The starting design is a nanobody aimed at a polymerase beta nucleotidyltransferase domain-containing protein from Thermoproteaceae, with all three CDR loops touching the target. Its poses and all the binding effects described here are inferred by computation, not observed in experiments.

Target sequence: MSIRWFNLEPAERERVERILAQLLTSEEKVALAFIFGSFLGGGPFRYIDVAIWLAEEGDPVDAALYAEKLAARLTKAVGIPVDVAVINFGPGWLKHRALRGKPLVVKDEVAYAALWANVIDERLGLAHHGYTQE

Starting nanobody: QVQLQESGGGLVQSGGSLRLSCAASRNIAILNIMGWYRQAPGNQRELVASIDNLGDTDYVDSVKGRFTISRDIAENTVYLQMNSLNPEDTAVYYCKGEREVAVTTYDYWGKGTQVTVSS

Structure prediction before any mutation:
Amino acid sequence: MSIRWFNLEPAERERVERILAQLLTSEEKVALAFIFGSFLGGGPFRYIDVAIWLAEEGDPVDAALYAEKLAARLTKAVGIPVDVAVINFGPGWLKHRALRGKPLVVKDEVAYAALWANVIDERLGLAHHGYTQE
Amino acid sequence: QVQLQESGGGLVQSGGSLRLSCAASRNIAILNIMGWYRQAPGNQRELVASIDNLGDTDYVDSVKGRFTISRDIAENTVYLQMNSLNPEDTAVYYCKGEREVAVTTYDYWGKGTQVTVSS
């Protein structure tokens, strides 16, 4: 990971977001995409965290390889290190972080709604399975 | 484009209850935050209650403990349960939805529903 820090003015942040949104929209395999992490904080950051939901899940190894190549293309396009995580196979906490971030691409509104419902149900399920469950 | 339609308004006696509904034409999960606003004649429209995609809520002080905002994603509907109503709650109540994708923010407003609380 680079030790370089970035600190972008609001107009520059908007430009980066627009470029990422355009490139991610053009990715046929990407149904949903999100920015999350320190980039959204408005202060200095070292890299941009992007989460993607693939239209077809396929094999997890192939998905991870795709994400790595996509991260390289996005990094080249914006001149800032971009990390890409595939959340189809990810743990609940990663899906939760992505959804709490900022949506860049929402091609499949049904999948988006289902993802939210799943994350909310997991939160409620954890509360129901506490010490007082049954 | 998201269309919002309020219902459930009407005339109620002081101390009574009403439940407002806001039906959305599209899946409400695409809206980052939904809320209820109200406007009495001659006043500015003010926020009453809001709910985000995680279900976290916020209320204006004057309705805390009396009003409850909730949503049903499966039914694409947001509710406002209004208890212990008083004449100061009389207003047109509007449903609002906010959607943010990339650098673009969209606001959607319903047409409003009248709530009248008699003494």
């Amino acid at each position: 990971m680079s030790i370089r820090w970035f600190n972008l003015e609001p107009a520059e942040r908007e430009r980066v977001e627009r470029i990422l949104a355009q490139l991610l929209t053009s990715e046929e395999k990407v149904a949903l995409a999100f920015i999350f992490g320190s980039f959204l904080g408005g202060g200095p950051f070292r890299y941009i965290d992007v989460a993607i939901w693939l239209a077809e899940e396929g094999d997890p190894v192939d998905a991870a390889l795709y994400a790595e190549k996509l991260a390289a293309r996005l990094t080249k396009a914006v001149g800032i290190p971009v990390d890409v995580a595939v959340i189809n196979f990810g743990p609940g906490w990663l899906k939760h972080r992505a959804l709490r971030g900022k949506p860049l691409v929402v091609k499949d509104e049904v999948a988006y709604a289902a993802l939210w419902a799943n994350v909310i149900d997991e939160r409620l399920g954890l509360a129901h399975h506490g010490y007082t469950q049954e | 484009q998201v269309q919002l339609q309020e219902s459930g308004g009407g005339l109620v006696q002081s101390g009574g209850s009403l439940r407002l509904s806001c039906a959305a034409s599209r899946n409400i999960a695409i809206l980052n935050i939904m809320g209820w606003y109200r406007q009495a004649p001659g006043n500015q429209r003010e926020l009453v209650a809001s709910i985000d995609n995680l279900g976290d809520t916020d209320y204006v002080d004057s309705v805390k403990g009396r009003f409850t905002i909730s949503r049903d994603i499966a039914e694409n509907t947001v509710y406002l349960q209004m208890n212990s109503l008083n004449p100061e709650d009389t207003a047109v109540y509007y449903c609002k939805g906010e959607r943010e994708v990339a650098v673009t923010t969209y606001d959607y407003w319903g047409k409003g529903t009248q709530v009248t609380v008699s003494s």

Residues are numbered sequentially along each chain, not by an antibody scheme. CDR1 and CDR2 lie mainly against the target's helical stretch from E109 to R123. CDR3 runs beside the target's strand at K102, P103 and L104 and reaches its E14, while the binder's R26 and R99 both form salt bridges with target E109.

The first variant combines N53->F in CDR2 with A102->L in CDR3. N53 rests against target W116, and A102 touches target L104 while its backbone hydrogen-bonds to K102 and P103. The variant is a much poorer predicted binder, with no reliable pose. Either larger side chain may crowd the interface.

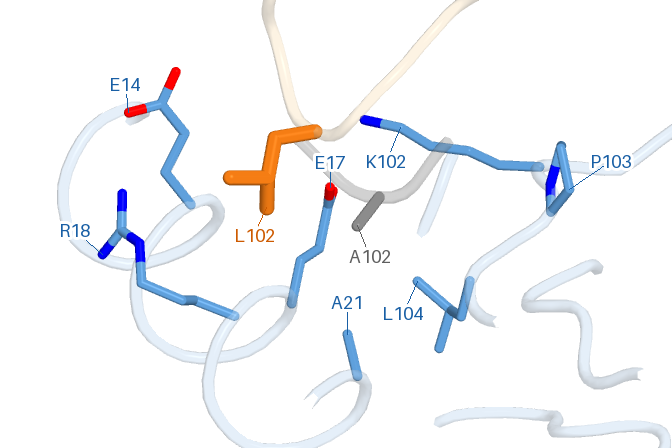
A102->L, with the variant overlaid on the earlier pose near target K102, P103 and L104, shows the old side chain in gray, the new in orange and target residues in blue. These views use one predicted model apiece and draw its polar contacts as dashes; the description keeps to bonds found in a majority of the models.

V103->Y changes the CDR3 residue that leans on target E14. Predicted binding is far poorer, and the nanobody cannot be placed with confidence. The ring may be too large for the space valine occupies.

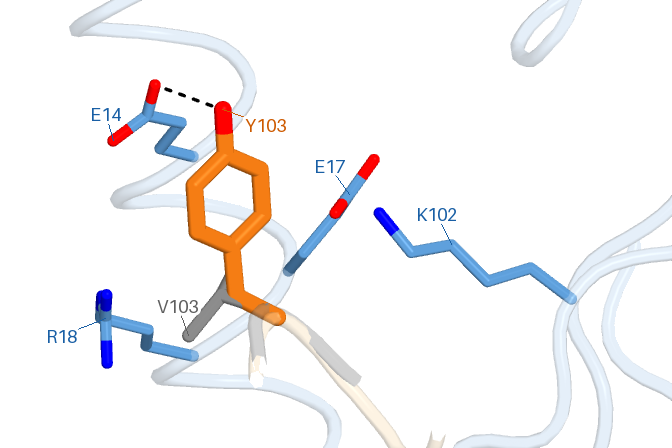
V103->Y is shown with target E14, E17, R18 and K102.

In CDR2, L54->M replaces a leucine that contacts target H96, R100 and W116 and hydrogen-bonds to R123 through its backbone. This is neither a better nor a poorer predicted binder. Methionine keeps the hydrogen bond and trades contact with R100 for R123, apparently an even exchange.

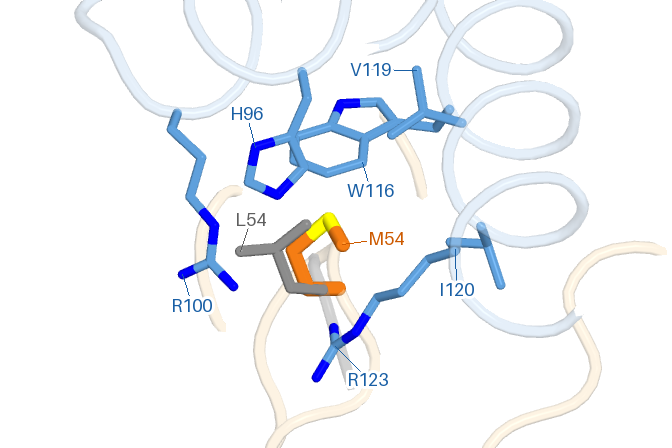
L54->M is shown among target H96, R100, W116 and R123.

N53->W alone puts tryptophan where asparagine meets target W116. The result is a far poorer predicted binder without a dependable pose. A bulky ring probably does not fit here, even beside an aromatic neighbor.

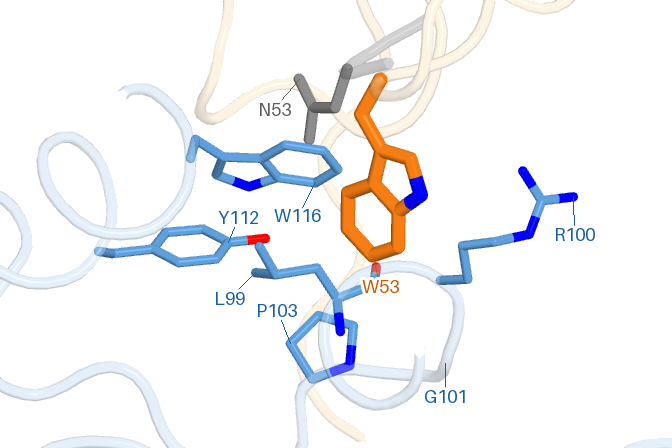
N53->W is shown near target Y112 and W116.

The next variant pairs R26->W, at the CDR1 salt bridge to target E109, with N53->L, again beside target W116. It is a poorer predicted binder, and its placement is uncertain. Losing the positive charge or the polar amide could be responsible, but the two are not separated.

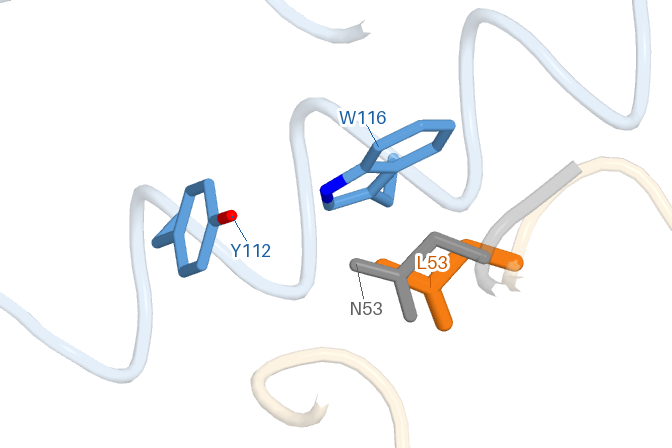
N53->L is shown with target Y112 and W116.

I30->N alters a CDR1 residue nestled against target E109 and Y112. A much poorer predicted binder results, with no trustworthy pose. A small polar amide likely cannot replace isoleucine's nonpolar contact with the tyrosine ring and the glutamate's carbon chain.

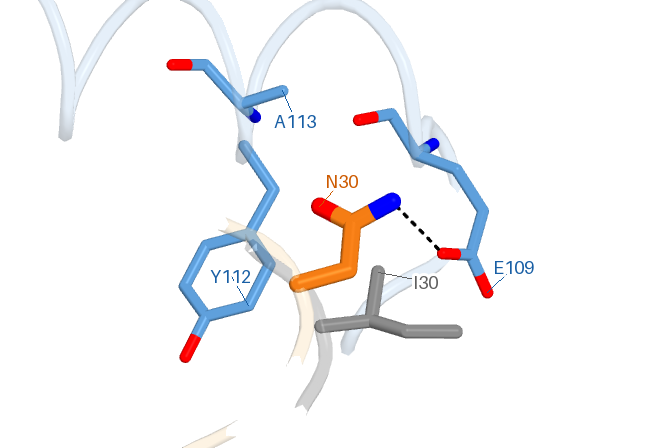
I30->N is shown beside target E109, Y112 and A113.

N53->Q lengthens the side chain touching target W116 by one carbon. This variant is a better predicted binder and becomes the current lead. Q53 stays against W116 and adds a hydrogen bond to target Y112. The extra reach probably brings the amide to the tyrosine, offering a polar partner that phenylalanine and leucine lack, without tryptophan's bulk.

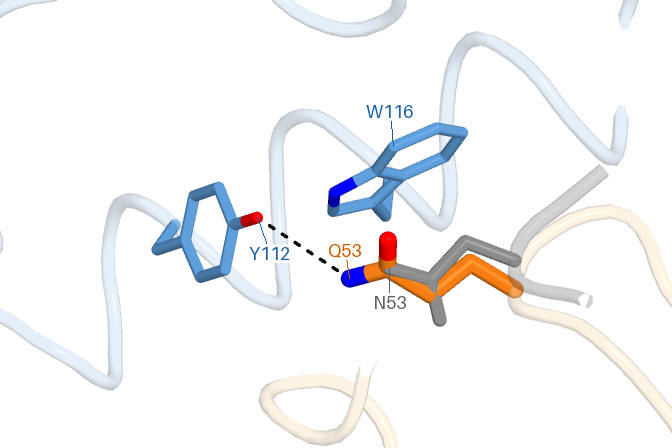
N53->Q is shown with target Y112 and W116.

With Q53 carried forward, V103->K swaps the valine against target E14 for lysine. It makes a far poorer predicted binder, whose pose is unresolved. Although lysine could pair with glutamate, this result and the tyrosine one suggest that the site prefers a compact nonpolar residue.

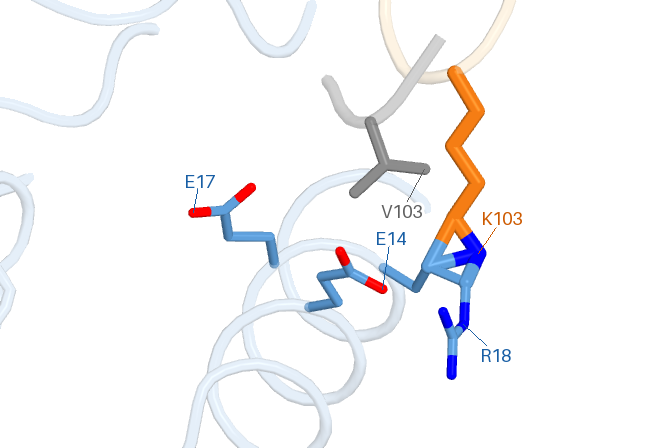
V103->K is shown near target E14, E17 and R18.

N27->G removes a CDR1 side chain that only grazes target A113 in the current lead. The variant is a poorer predicted binder. G27 makes no lasting target contact, but so small a loss hardly explains the result, and glycine may also loosen the loop.

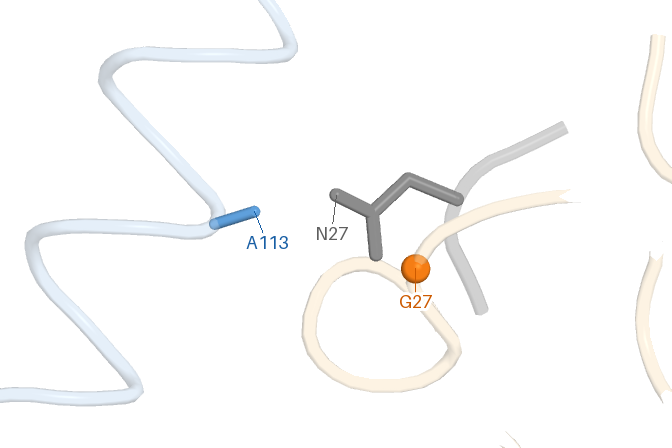
N27->G is shown beside target A113.

A29->P and V101->I come together, the first at a CDR1 contact with target A113, the second at a CDR3 contact with target L104 and V106. Predicted binding is about unchanged. The pose shifts, with P29 just brushing target E109 and I101 adding V105. The binder's I30 moves from E109 to A113 and W116, its N32 replaces Q53 as the hydrogen-bond partner of Y112, and its R26 loses the salt bridge. Gains and losses seem to cancel.

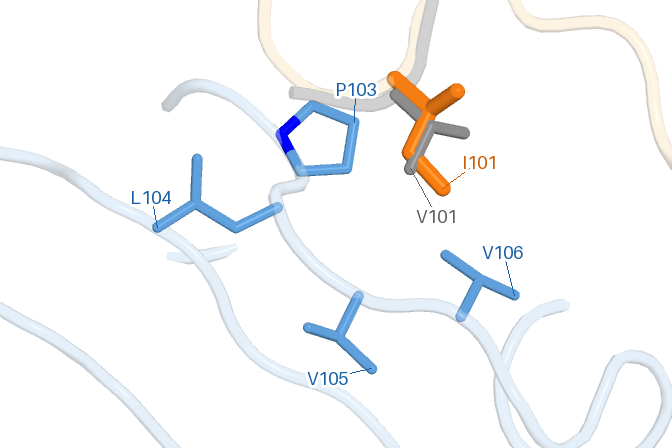
V101->I is shown along target P103, L104, V105 and V106.

A29->M is next combined with L54->M. In the current lead, A29 touches target A113, and L54 lies against target R100 and W116. The pair gives a far better predicted binder and is carried forward. M29 reaches both A113 and W116, while M54 spreads over target H96, W116, V119, I120 and R123, although the binder's I30 loses Y112. Fuller nonpolar coverage around W116 is the likely reason. L54->M alone made no difference in the starting design, but neither substitution is isolated in this background.

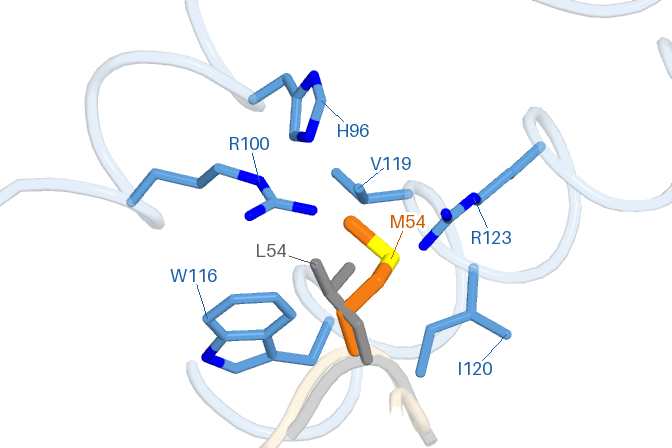
L54->M is shown among target H96, W116, V119, I120 and R123.

I30->E and E100->M change a CDR1 contact with target E109 and a CDR3 salt bridge with target K102. Together they yield a much poorer predicted binder that settles into no clear pose. Glutamate beside E109 may be repelled, which would fit the earlier trouble with a polar residue at 30, but the loss of E100 could also contribute.

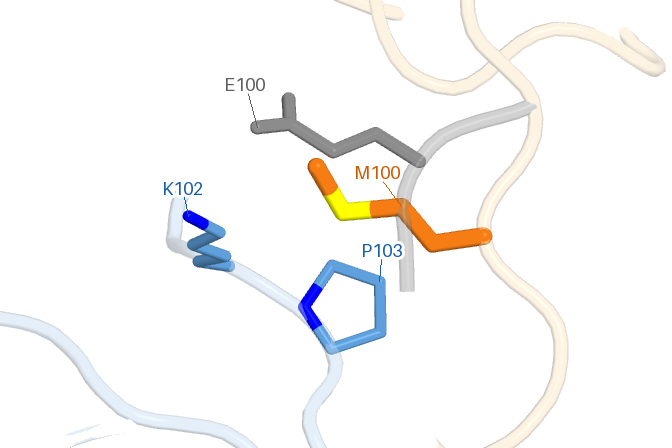
E100->M is shown with target K102 and P103.

M29->V shortens the side chain lying across target A113 and W116. As a predicted binder, it is on a par with the current lead, which keeps M29. Valine holds both contacts; elsewhere the binder's I30 regains Y112, its V101 regains V106 and its M54 leaves I120. Methionine's full length therefore seems unnecessary.

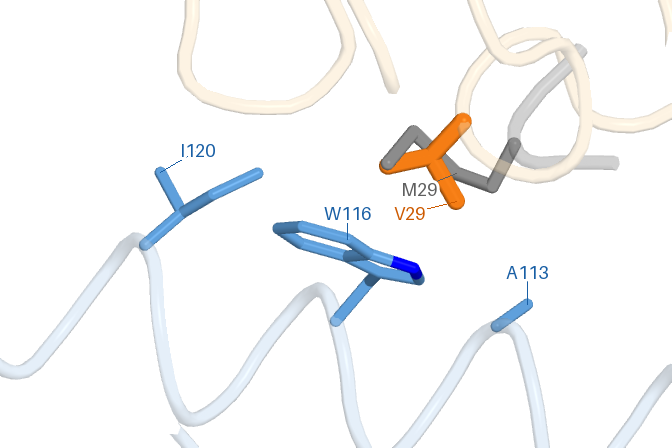
M29->V is shown near target A113, W116 and I120.

R26->K exchanges one positive residue for another at the salt bridge with target E109. The outcome is a better predicted binder, which takes over as the current lead. K26 keeps the bridge, and the binder's N27, I30 and R99 gain contact with A113, Y112 and E109 respectively, while M54 gives up V119 and I120. Lysine's smaller tip may let CDR1 settle more snugly.

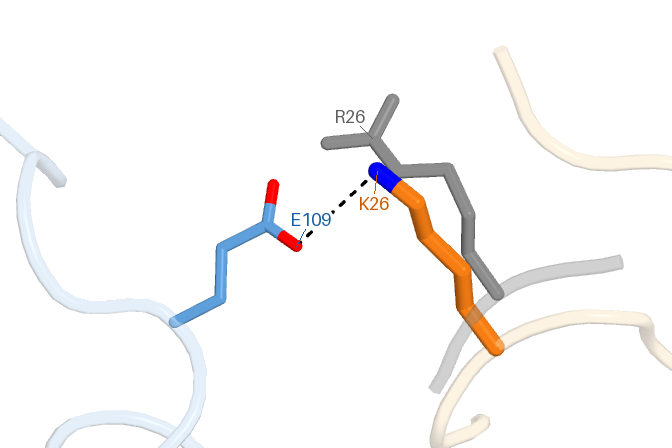
R26->K is shown with target E109.

I30->L and E100->Q alter the residue against target E109 and Y112 and the one salt-bridged to target K102. This is a comparable predicted binder, and the current lead stands. L30 keeps both contacts, and Q100 still touches K102 without the bridge. Elsewhere, M54 regains target V119, R99 sits less closely against E109 and V101 loses L104. Leucine appears tolerated at 30, and the charge at 100 may be dispensable.

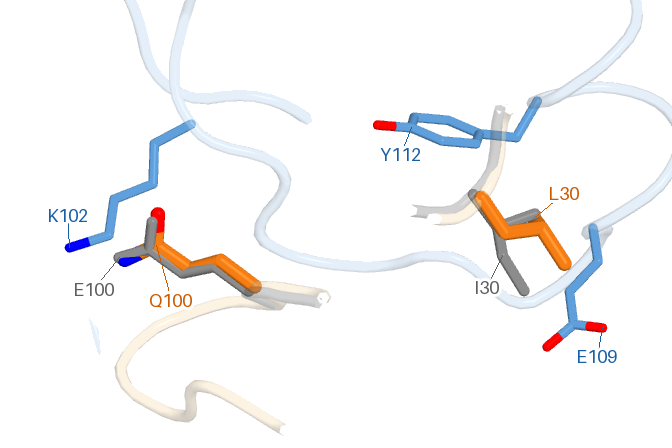
I30->L and E100->Q are shown with target K102, E109 and Y112.

I33->T changes a CDR1 residue with no persistent target contact. The variant is a far poorer predicted binder. T33 makes no such contact either, so the interface offers no explanation; isoleucine may support the loop's shape from within.

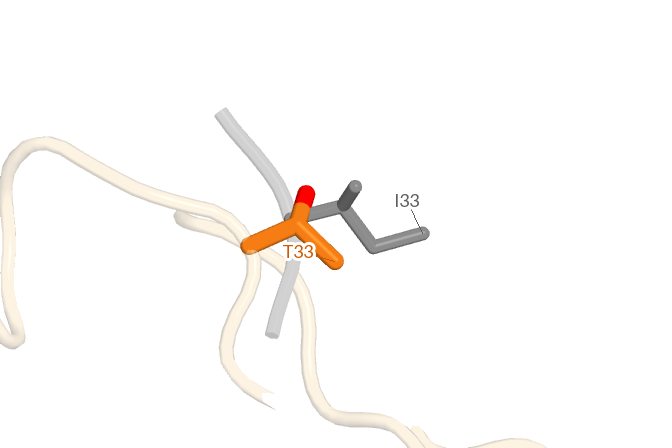
I33->T is shown with no target residue close enough to draw.

The best design overall carries R26->K, A29->M, N53->Q and L54->M. It is a far better predicted binder than the start, with a confidently modelled interface that also includes a salt bridge from the binder's D56 to target R123.

Final nanobody: QVQLQESGGGLVQSGGSLRLSCAASKNIMILNIMGWYRQAPGNQRELVASIDQMGDTDYVDSVKGRFTISRDIAENTVYLQMNSLNPEDTAVYYCKGEREVAVTTYDYWGKGTQVTVSS

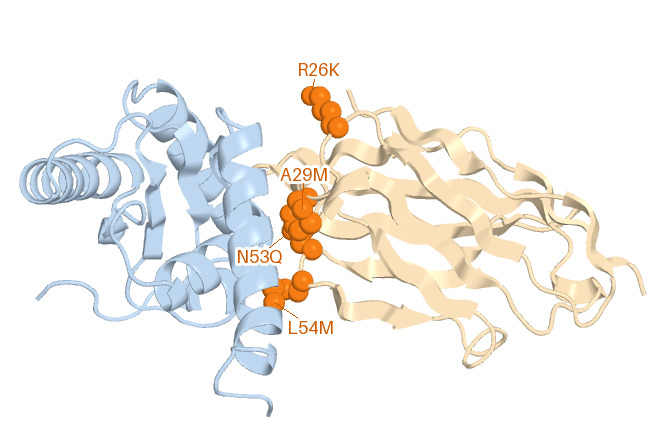
The whole final complex has the target in pale blue, the binder in pale orange and the side chains that differ from the start as orange spheres.

The predictions favor a binder that covers target A113 and W116 with nonpolar side chains and meets E109 with positive charge. On the binder, that means methionine or valine at 29, methionine at 54, lysine at 26 and the retained R99. Position 53 does best with glutamine, which reaches target Y112, and position 30 suits isoleucine or leucine. The favored designs keep CDR3's backbone hydrogen bond from A102 to target P103, a nonpolar residue at 101 beside the target strand and a compact V103 against target E14. The predictions argue against large hydrophobic residues at 53, polar or acidic ones at 30, tyrosine or lysine at 103, glycine at 27 and threonine in place of I33.